Client: An arginine stands beside a hydrophobic patch on my target, a DNA-directed RNA polymerase specialized sigma24 family protein from Planococcus.

The target: MSIDEQLIRRLADRDKQALSEIYDRYHLLVWNFARRNQADQASCEELVHFVFHELWARPVEFENGRKLAIALIECCKSKMAVQQKMKKCC

My starting 91-residue minibinder: MSNMSPEFAKKVGELFKKRLAEALKEAKGADRKEGKLIMDNYHAIFLLDVIDLDFAFEEKGLPSGLSDENIDKLLDKFKQKFWKEYGEKNN

Modelled complex:
């Protein structure tokens, strides 16, 4: 079982230390994705907080057969797609 | 086994060389604490490049062969090469 799979299991058991360990591993990945795709620093911070909040709330949804890093970026993309639809529907 | 498709592996290798060179250029003259911060950032940028490439291949219906094992190996190799070359360039 991979390190990421073990972390997600611990997170599903509500182990907050596992969340801290996942954050340490992947916050720069998510931050760099946000910087490529958001206009300002506040929006980048918002996206990073959203992703890790979703991970804590629904860890099992990040186990869809892909590496955790990919699932985190997919979560970012989904949030951005919702944001873009809301802007268009003004 | 960890088998990326030839086309995907070629592009990953190009990205690896590019991001490693950028990391080492930025880390020139940096102490080890600053060098670690730079390496951690470019390590994350390289992983993001690989993930974006995988999405692009998937969108075109092209095989990538990307797996958890070959991602982990690429990331370990990036760290190993960074520290080896950092030591050589910051004598």
């Amino acid at each position: 079982m991979s390190i990421d799979e073990q972390l997600i299991r611990r997170l599903a058991d509500r182990d907050k230390q596992a969340l801290s360990e996942i954050y340490d591993r992947y916050h720069l990945l998510v931050w760099n994705f946000a910087r490529r795709n958001q206009a300002d620093q506040a929006s980048c911070e918002e996206l990073v907080h959203f992703v890790f909040h979703e991970l804590w709330a629904r860890p099992v949804e990040f186990e869809n057969g892909r590496k955790l890093a990919i699932a985190l970026i997919e979560c970012c993309k989904s949030k951005m797609a919702v944001q873009q639809k809301m802007k268009k529907c003004c | 086994m960890s088998n990326m498709s030839p086309e995907f592996a070629k592009k990953v290798g190009e990205l690896f060389k590019k991001r490693l060179a950028e990391a080492l250029k930025e880390a020139k003259g940096a102490d080890r604490k600053e060098g670690k911060l730079i390496m951690d950032n470019y390590h994350a940028i390289f992983l993001l490049d690989v993930i974006d490439l995988d999405f692009a291949f998937e969108e075109k219906g092209l095989p990538s062969g990307l797996s958890d094992e070959n991602i982990d190996k690429l990331l370990d190799k990036f760290k190993q090469k960074f520290w080896k070359e950092y030591g050589e360039k910051n004598n």

How do they meet?

Consultant: All structures and outcomes here are computed predictions, not assay measurements. That arginine, target R36, forms salt bridges with D49 and D52 on the binder's second helix. The same helix lays L47, L48, I51 and F55 across target L29, F33, A69, I70 and I73, while the third helix meets target K67. Each variant is compared with the parent sequence, the best design so far, and replacements are always in the binder.

Client: Does K60→A with S67→T weaken the interaction?

Consultant: No, predicted binding is essentially unaffected, and the parent sequence stays. Position 60, on the second helix, has no steady target contact either way, and the new loop threonine only grazes target K67.

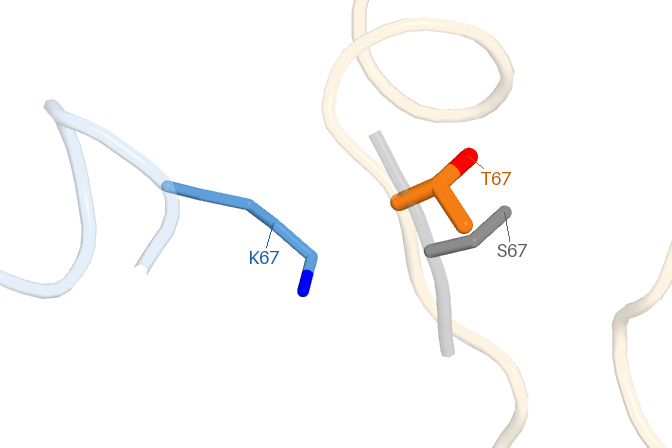
S67→T near target K67, with the old side chain gray, the new one orange and the target blue. These views use one predicted model apiece and draw its polar contacts as dashes; the text counts only contacts that most of the models share.

Client: Rank L47→V plus D52→Q against the parent sequence: which binds more strongly?

Consultant: The parent sequence, by a wide predicted margin. Valine still meets target L29, but glutamine turns the salt bridge to target R36 into a hydrogen bond. Either the shorter hydrophobic side chain or the missing charge could be responsible.

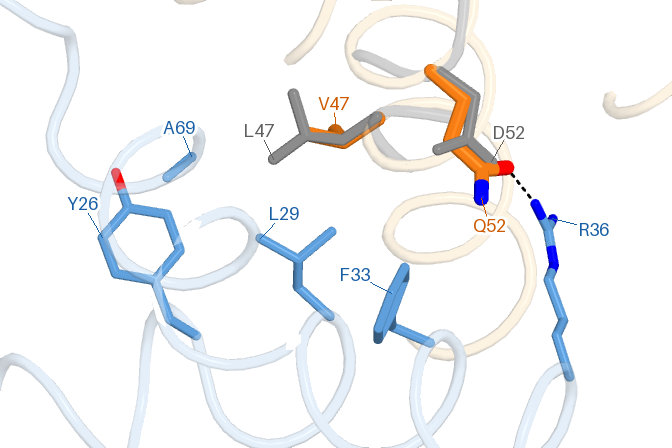
L47→V and D52→Q with target Y26, L29, F33 and R36.

Client: What is your verdict on R19→D with K77→M: a help, a hindrance, or neither?

Consultant: A predicted help, and both enter the parent sequence. Binder R19, on the first helix, sits near the likewise positive target R36, whereas aspartate makes no steady contact. Binder position 77, on the third helix, has none before or after. Relief of repulsion is plausible, though neither replacement is tested alone.

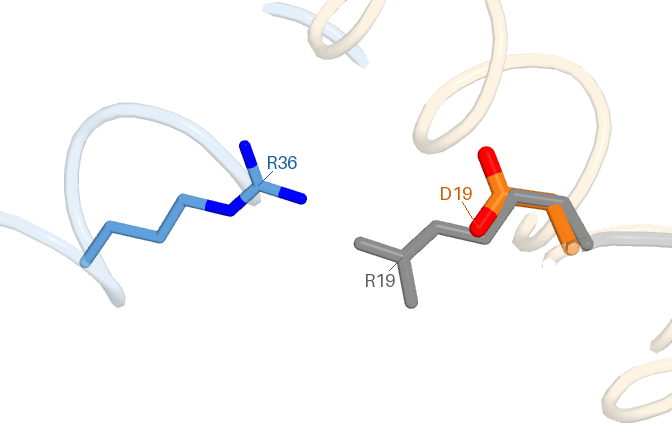
R19→D with target R36.

Client: Is binding lower or higher after L47→M and L48→V?

Consultant: Much lower, as modelled. Methionine keeps target L29 but loses target Y26, which L47 touches in this parent sequence. Valine retains leucine's target neighbours, L29, N32, F33 and R36, so the contacts explain little of so large a drop. Perhaps valine fills the space less well or suits the helix less.

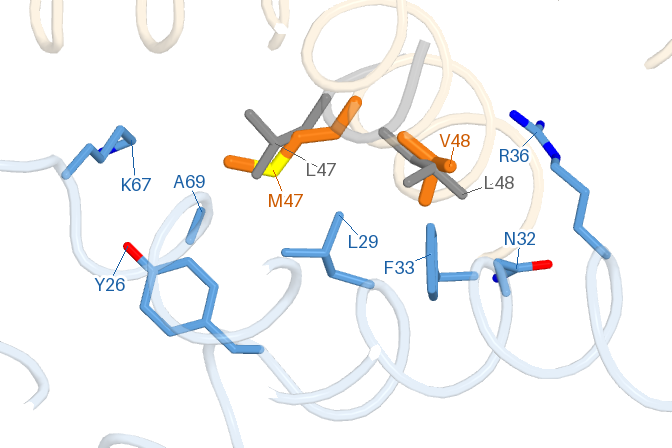
L47→M and L48→V with target Y26, L29, N32, F33 and R36.

Client: Say whether L48→P with D52→A hurts or helps binding.

Consultant: It hurts predicted binding badly, and no reliable bound arrangement emerges. Proline may distort the second helix where L48 meets the hydrophobic patch, and alanine cannot reproduce the salt bridge from D52 to target R36.

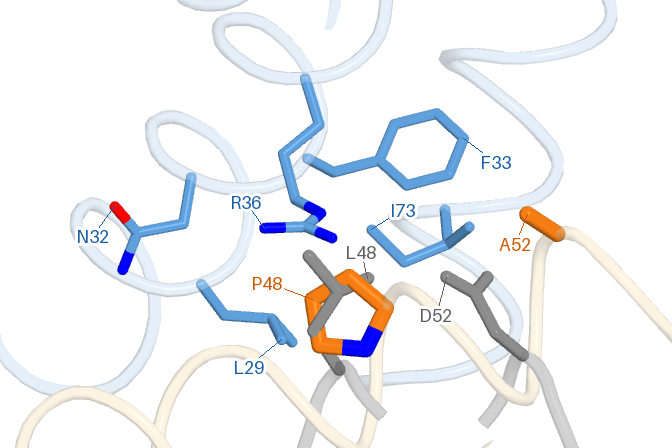
L48→P and D52→A with target L29, F33, R36 and I73.

Client: Does L47→M with F55→M help or hurt?

Consultant: It hurts, by prediction. M47 keeps target Y26 and L29 this time. M55 retains target I73, E74 and K77 but loses I70, while binder L48 gains target I73. The aromatic ring may cover this surface better than a flexible chain does, although M47 could share the blame.

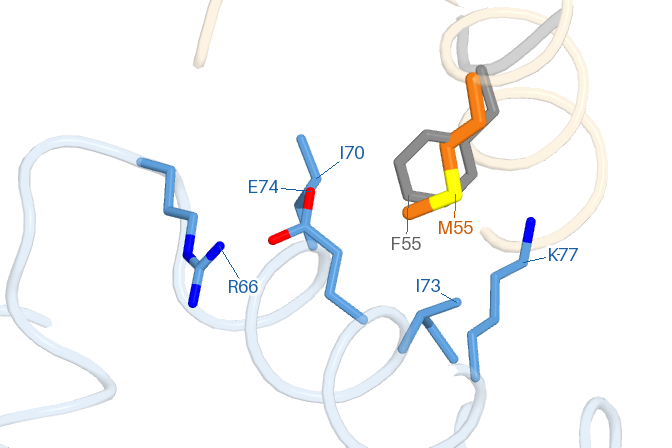
F55→M with target I70, I73, E74 and K77.

Client: Does N41→Q with I51→F weaken the interaction?

Consultant: Yes, the expected weakening is large, and the binder cannot be placed with confidence. In the parent sequence, N41 on the second helix hydrogen-bonds to target N32, and I51 nestles among target L29, A69, I70 and I73. Both replacements are larger and may overfill those spaces.

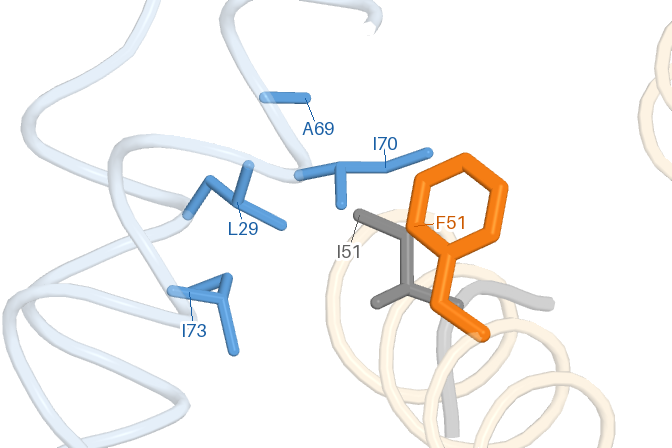
I51→F with target L29, A69, I70 and I73.

Client: Which binds more strongly, the parent sequence or a variant with D54→L and S67→T?

Consultant: The variant is predicted to be stronger and becomes the parent sequence. Position 54, on the second helix, trades a salt bridge with target R66 for light contact with R66 and I70. Binder T67 makes no steady contact. Leucine may suit the patch's edge or stabilize the helix, but the contacts offer no clear explanation, and neither replacement is isolated.

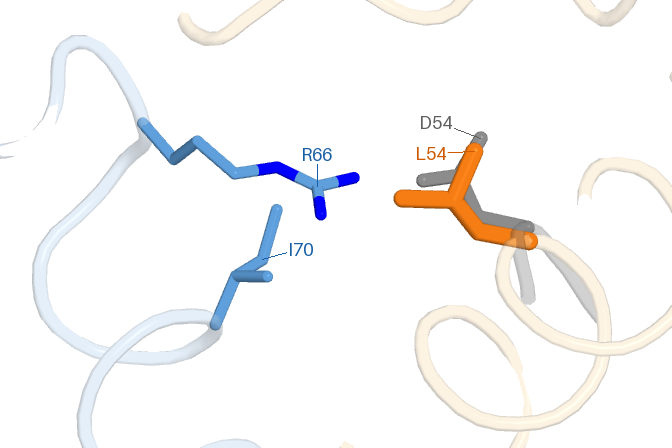
D54→L with target R66 and I70.

Client: Is N41→K with E58→F a help, a hindrance, or neither?

Consultant: A major hindrance, in the prediction. Lysine only brushes target N32, where asparagine makes a hydrogen bond. Farther along the second helix, phenylalanine gives up the salt bridge to target R66 and finds no steady partner. Either polar loss could matter.

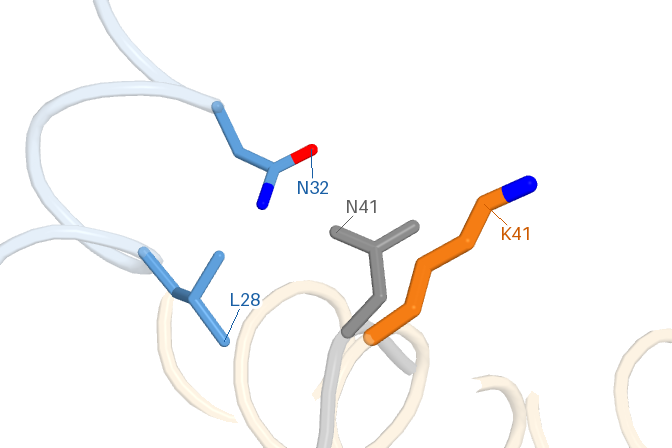
N41→K with target L28 and N32.

Client: Is binding lower or higher after F55→R and E58→Q?

Consultant: Far lower, as computed. The ring's packing against target I70, I73, E74 and K77 disappears, as does the salt bridge to target R66. The binder shifts, and its I51 leaves target L29. Added positive charge probably sits poorly near this basic surface.

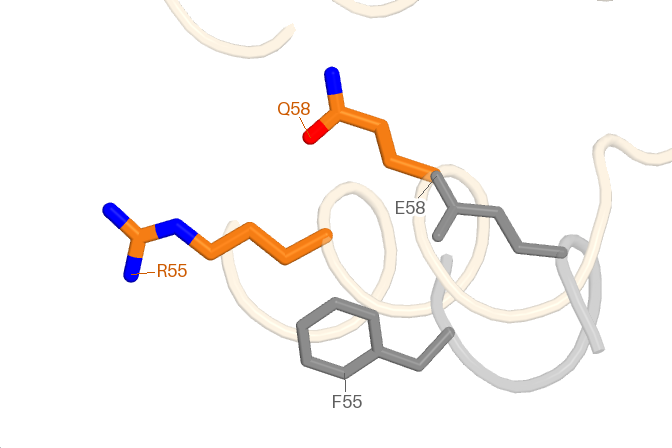
F55→R and E58→Q, with the old binder laid onto the new pose and no target residue close enough to draw.

Client: Tell me whether L54→K with I71→M hurts or helps.

Consultant: It is predicted to hurt. K54 rests against target I70, and M71, on the third helix, keeps target K67 while adding I70. However, binder E58 loses its salt bridge to target R66. The new lysine may disturb that pairing enough to outweigh the extra packing.

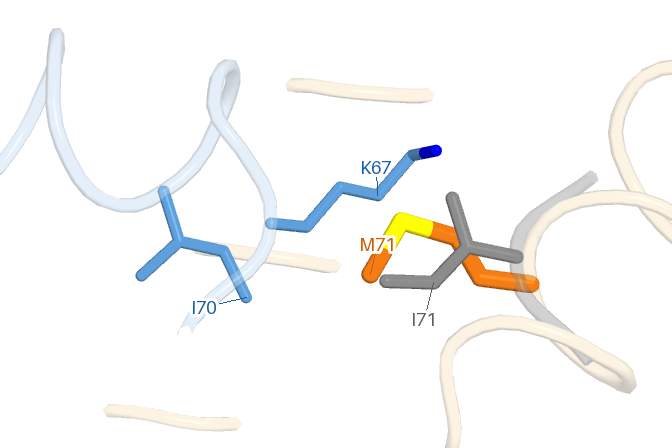
I71→M with target K67 and I70.

Client: Does L48→D with I51→Y help or hurt?

Consultant: It hurts modelled binding severely, leaving no trustworthy placement. L48 and I51 both lie against target L29 and I73 in the parent sequence. Burying a charge there is probably costly, and tyrosine may be too bulky for isoleucine's space.

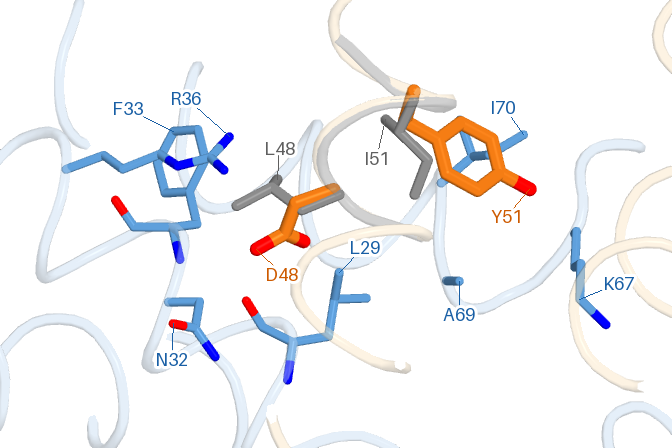
L48→D and I51→Y laid onto the parent sequence's pose, with target L29, F33, A69 and I70.

Client: Does L48→V with F55→R weaken the interaction?

Consultant: Yes, predicted binding falls sharply, and where the binder sits is uncertain. The likely problem is lost hydrophobic cover: valine shortens the side chain facing target L29 and F33, and arginine replaces the ring over target I70 and I73.

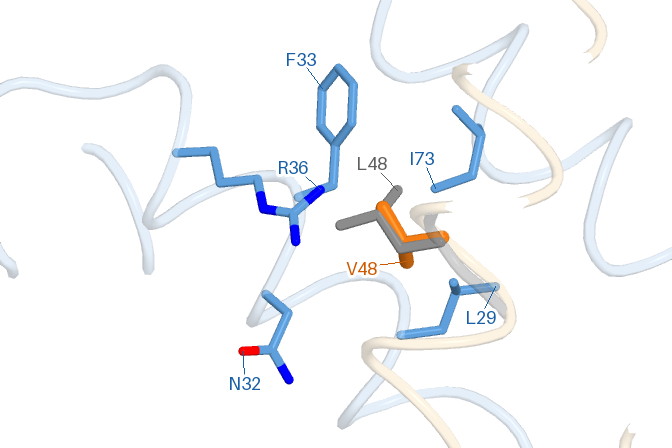
L48→V laid onto the parent sequence's pose, with target L29, F33, R36 and I73.

Client: How does F55→Y with E58→D rank against the parent sequence?

Consultant: The parent sequence is expected to bind more strongly. Tyrosine keeps target I73 and K77 but loses I70 and E74, and aspartate loses the bridge to target R66. Although both replacements are conservative, the added hydroxyl may displace the ring, and the shorter acid may lack reach.

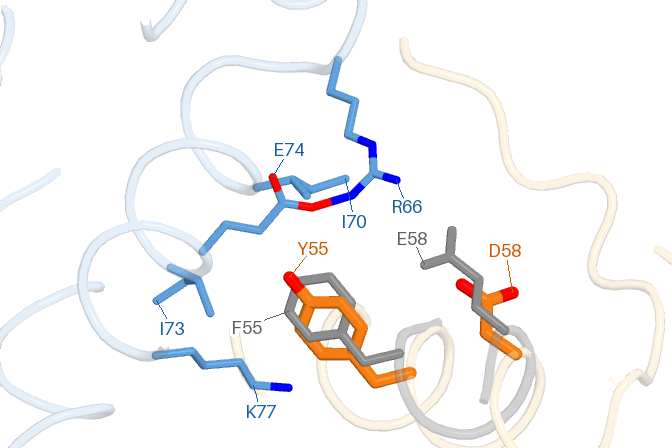
F55→Y and E58→D with target R66, I70, I73, E74 and K77.

Client: Your verdict on A56→E with L62→K: help, hindrance, or neither?

Consultant: Neither, really, by prediction, so the parent sequence stands. Position 56 on the second helix and position 62 in a loop make no lasting target contact before or after, which may be why charges are tolerated.

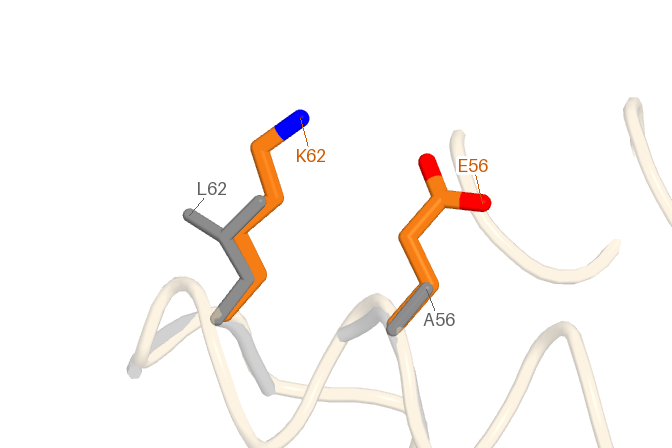
A56→E and L62→K, with no target residue close enough to draw.

Client: Is binding lower or higher after K17→D and L54→H?

Consultant: Lower, as modelled. Position 17, on the first helix, has no steady target contact either way, and histidine skims target R66 and I70 much as leucine does. The contacts do not explain this loss.

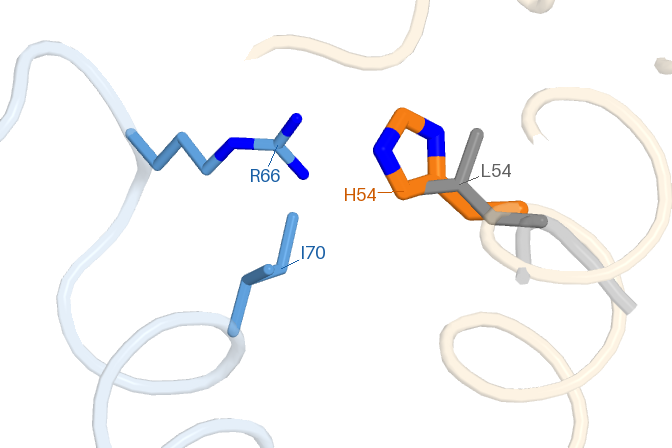
L54→H with target R66 and I70.

Client: Say whether I45→L with L48→N hurts or helps.

Consultant: It greatly hurts predicted binding. On the second helix, I45 packs against target N32, whereas leucine only grazes N32 and R36. N48 keeps target L29 and F33 but loses N32, R36 and I73. A polar amide seems a poor match for that largely hydrophobic pocket, though both replacements may contribute.

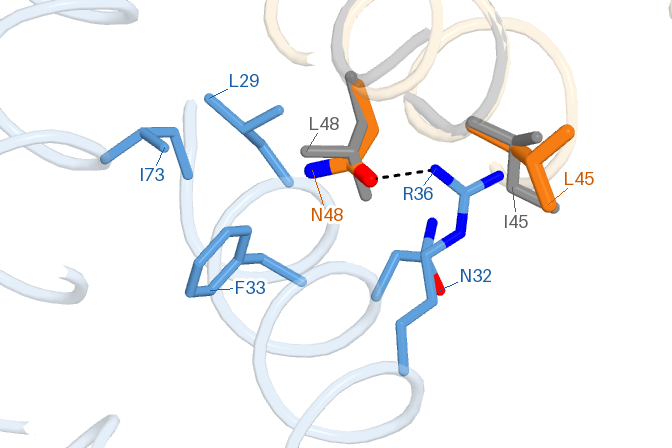
I45→L and L48→N with target L29, N32, F33, R36 and I73.

Client: Does I45→T with L47→V help or hurt?

Consultant: It is computed to hurt a great deal. Threonine swaps packing against target N32 for a hydrogen bond, and valine still touches target L29. Those contacts hardly account for such a drop, but smaller side chains may leave a looser fit.

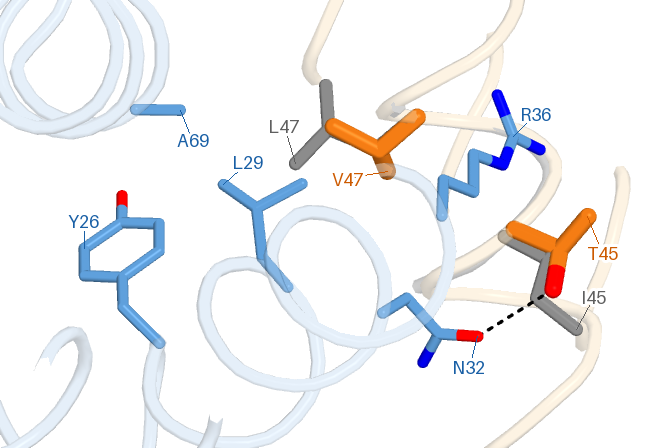
I45→T and L47→V with target Y26, L29, N32 and R36.

Client: Which design comes out best overall?

Consultant: The one carrying R19→D, D54→L, S67→T and K77→M. It is predicted to bind far better than the start, with a confidently modelled interface.

Its sequence: MSNMSPEFAKKVGELFKKDLAEALKEAKGADRKEGKLIMDNYHAIFLLDVIDLLFAFEEKGLPSGLTDENIDKLLDMFKQKFWKEYGEKNN

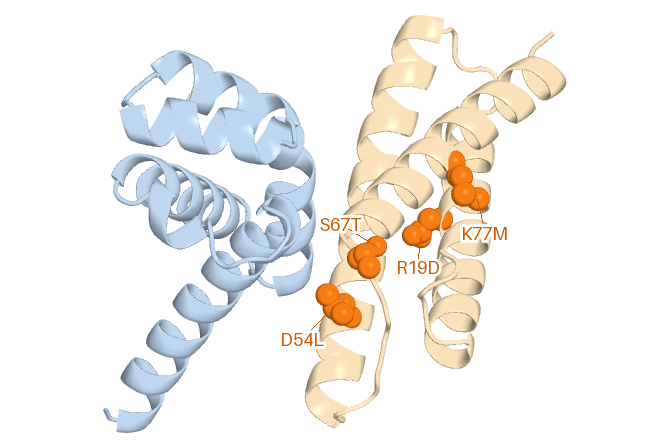
The final complex, with the target pale blue, the binder pale orange and side chains that differ from the start as orange spheres.

Client: What does this target want from a binder?

Consultant: The predictions favor a helix with a closely fitted hydrophobic face. That means binder leucines at 47 and 48 against target L29, with L48 also reaching F33, isoleucine at 51 beside target A69, and phenylalanine at 55 over target I70 and I73. Binder A44 and I45 extend that face to target L28 and N32.

Around it, they favor binder N41 hydrogen-bonding to target N32, and acids facing the target's basic residues: D49 and D52 for R36, E58 for R66, and D72 for K67, which binder D68 and I71 also touch. Not every salt bridge is needed, since the best design has leucine at 54.

They argue against positive charge near target R36 or at binder 54 and 55, valine or methionine at 47, smaller, polar or helix-breaking residues at 48, aromatic bulk at 51, and replacing F55 even with tyrosine. Because the replacements come in pairs, each preference is an inference, and those for binder 44, 49, 68 and 72 rest on modelled contacts alone.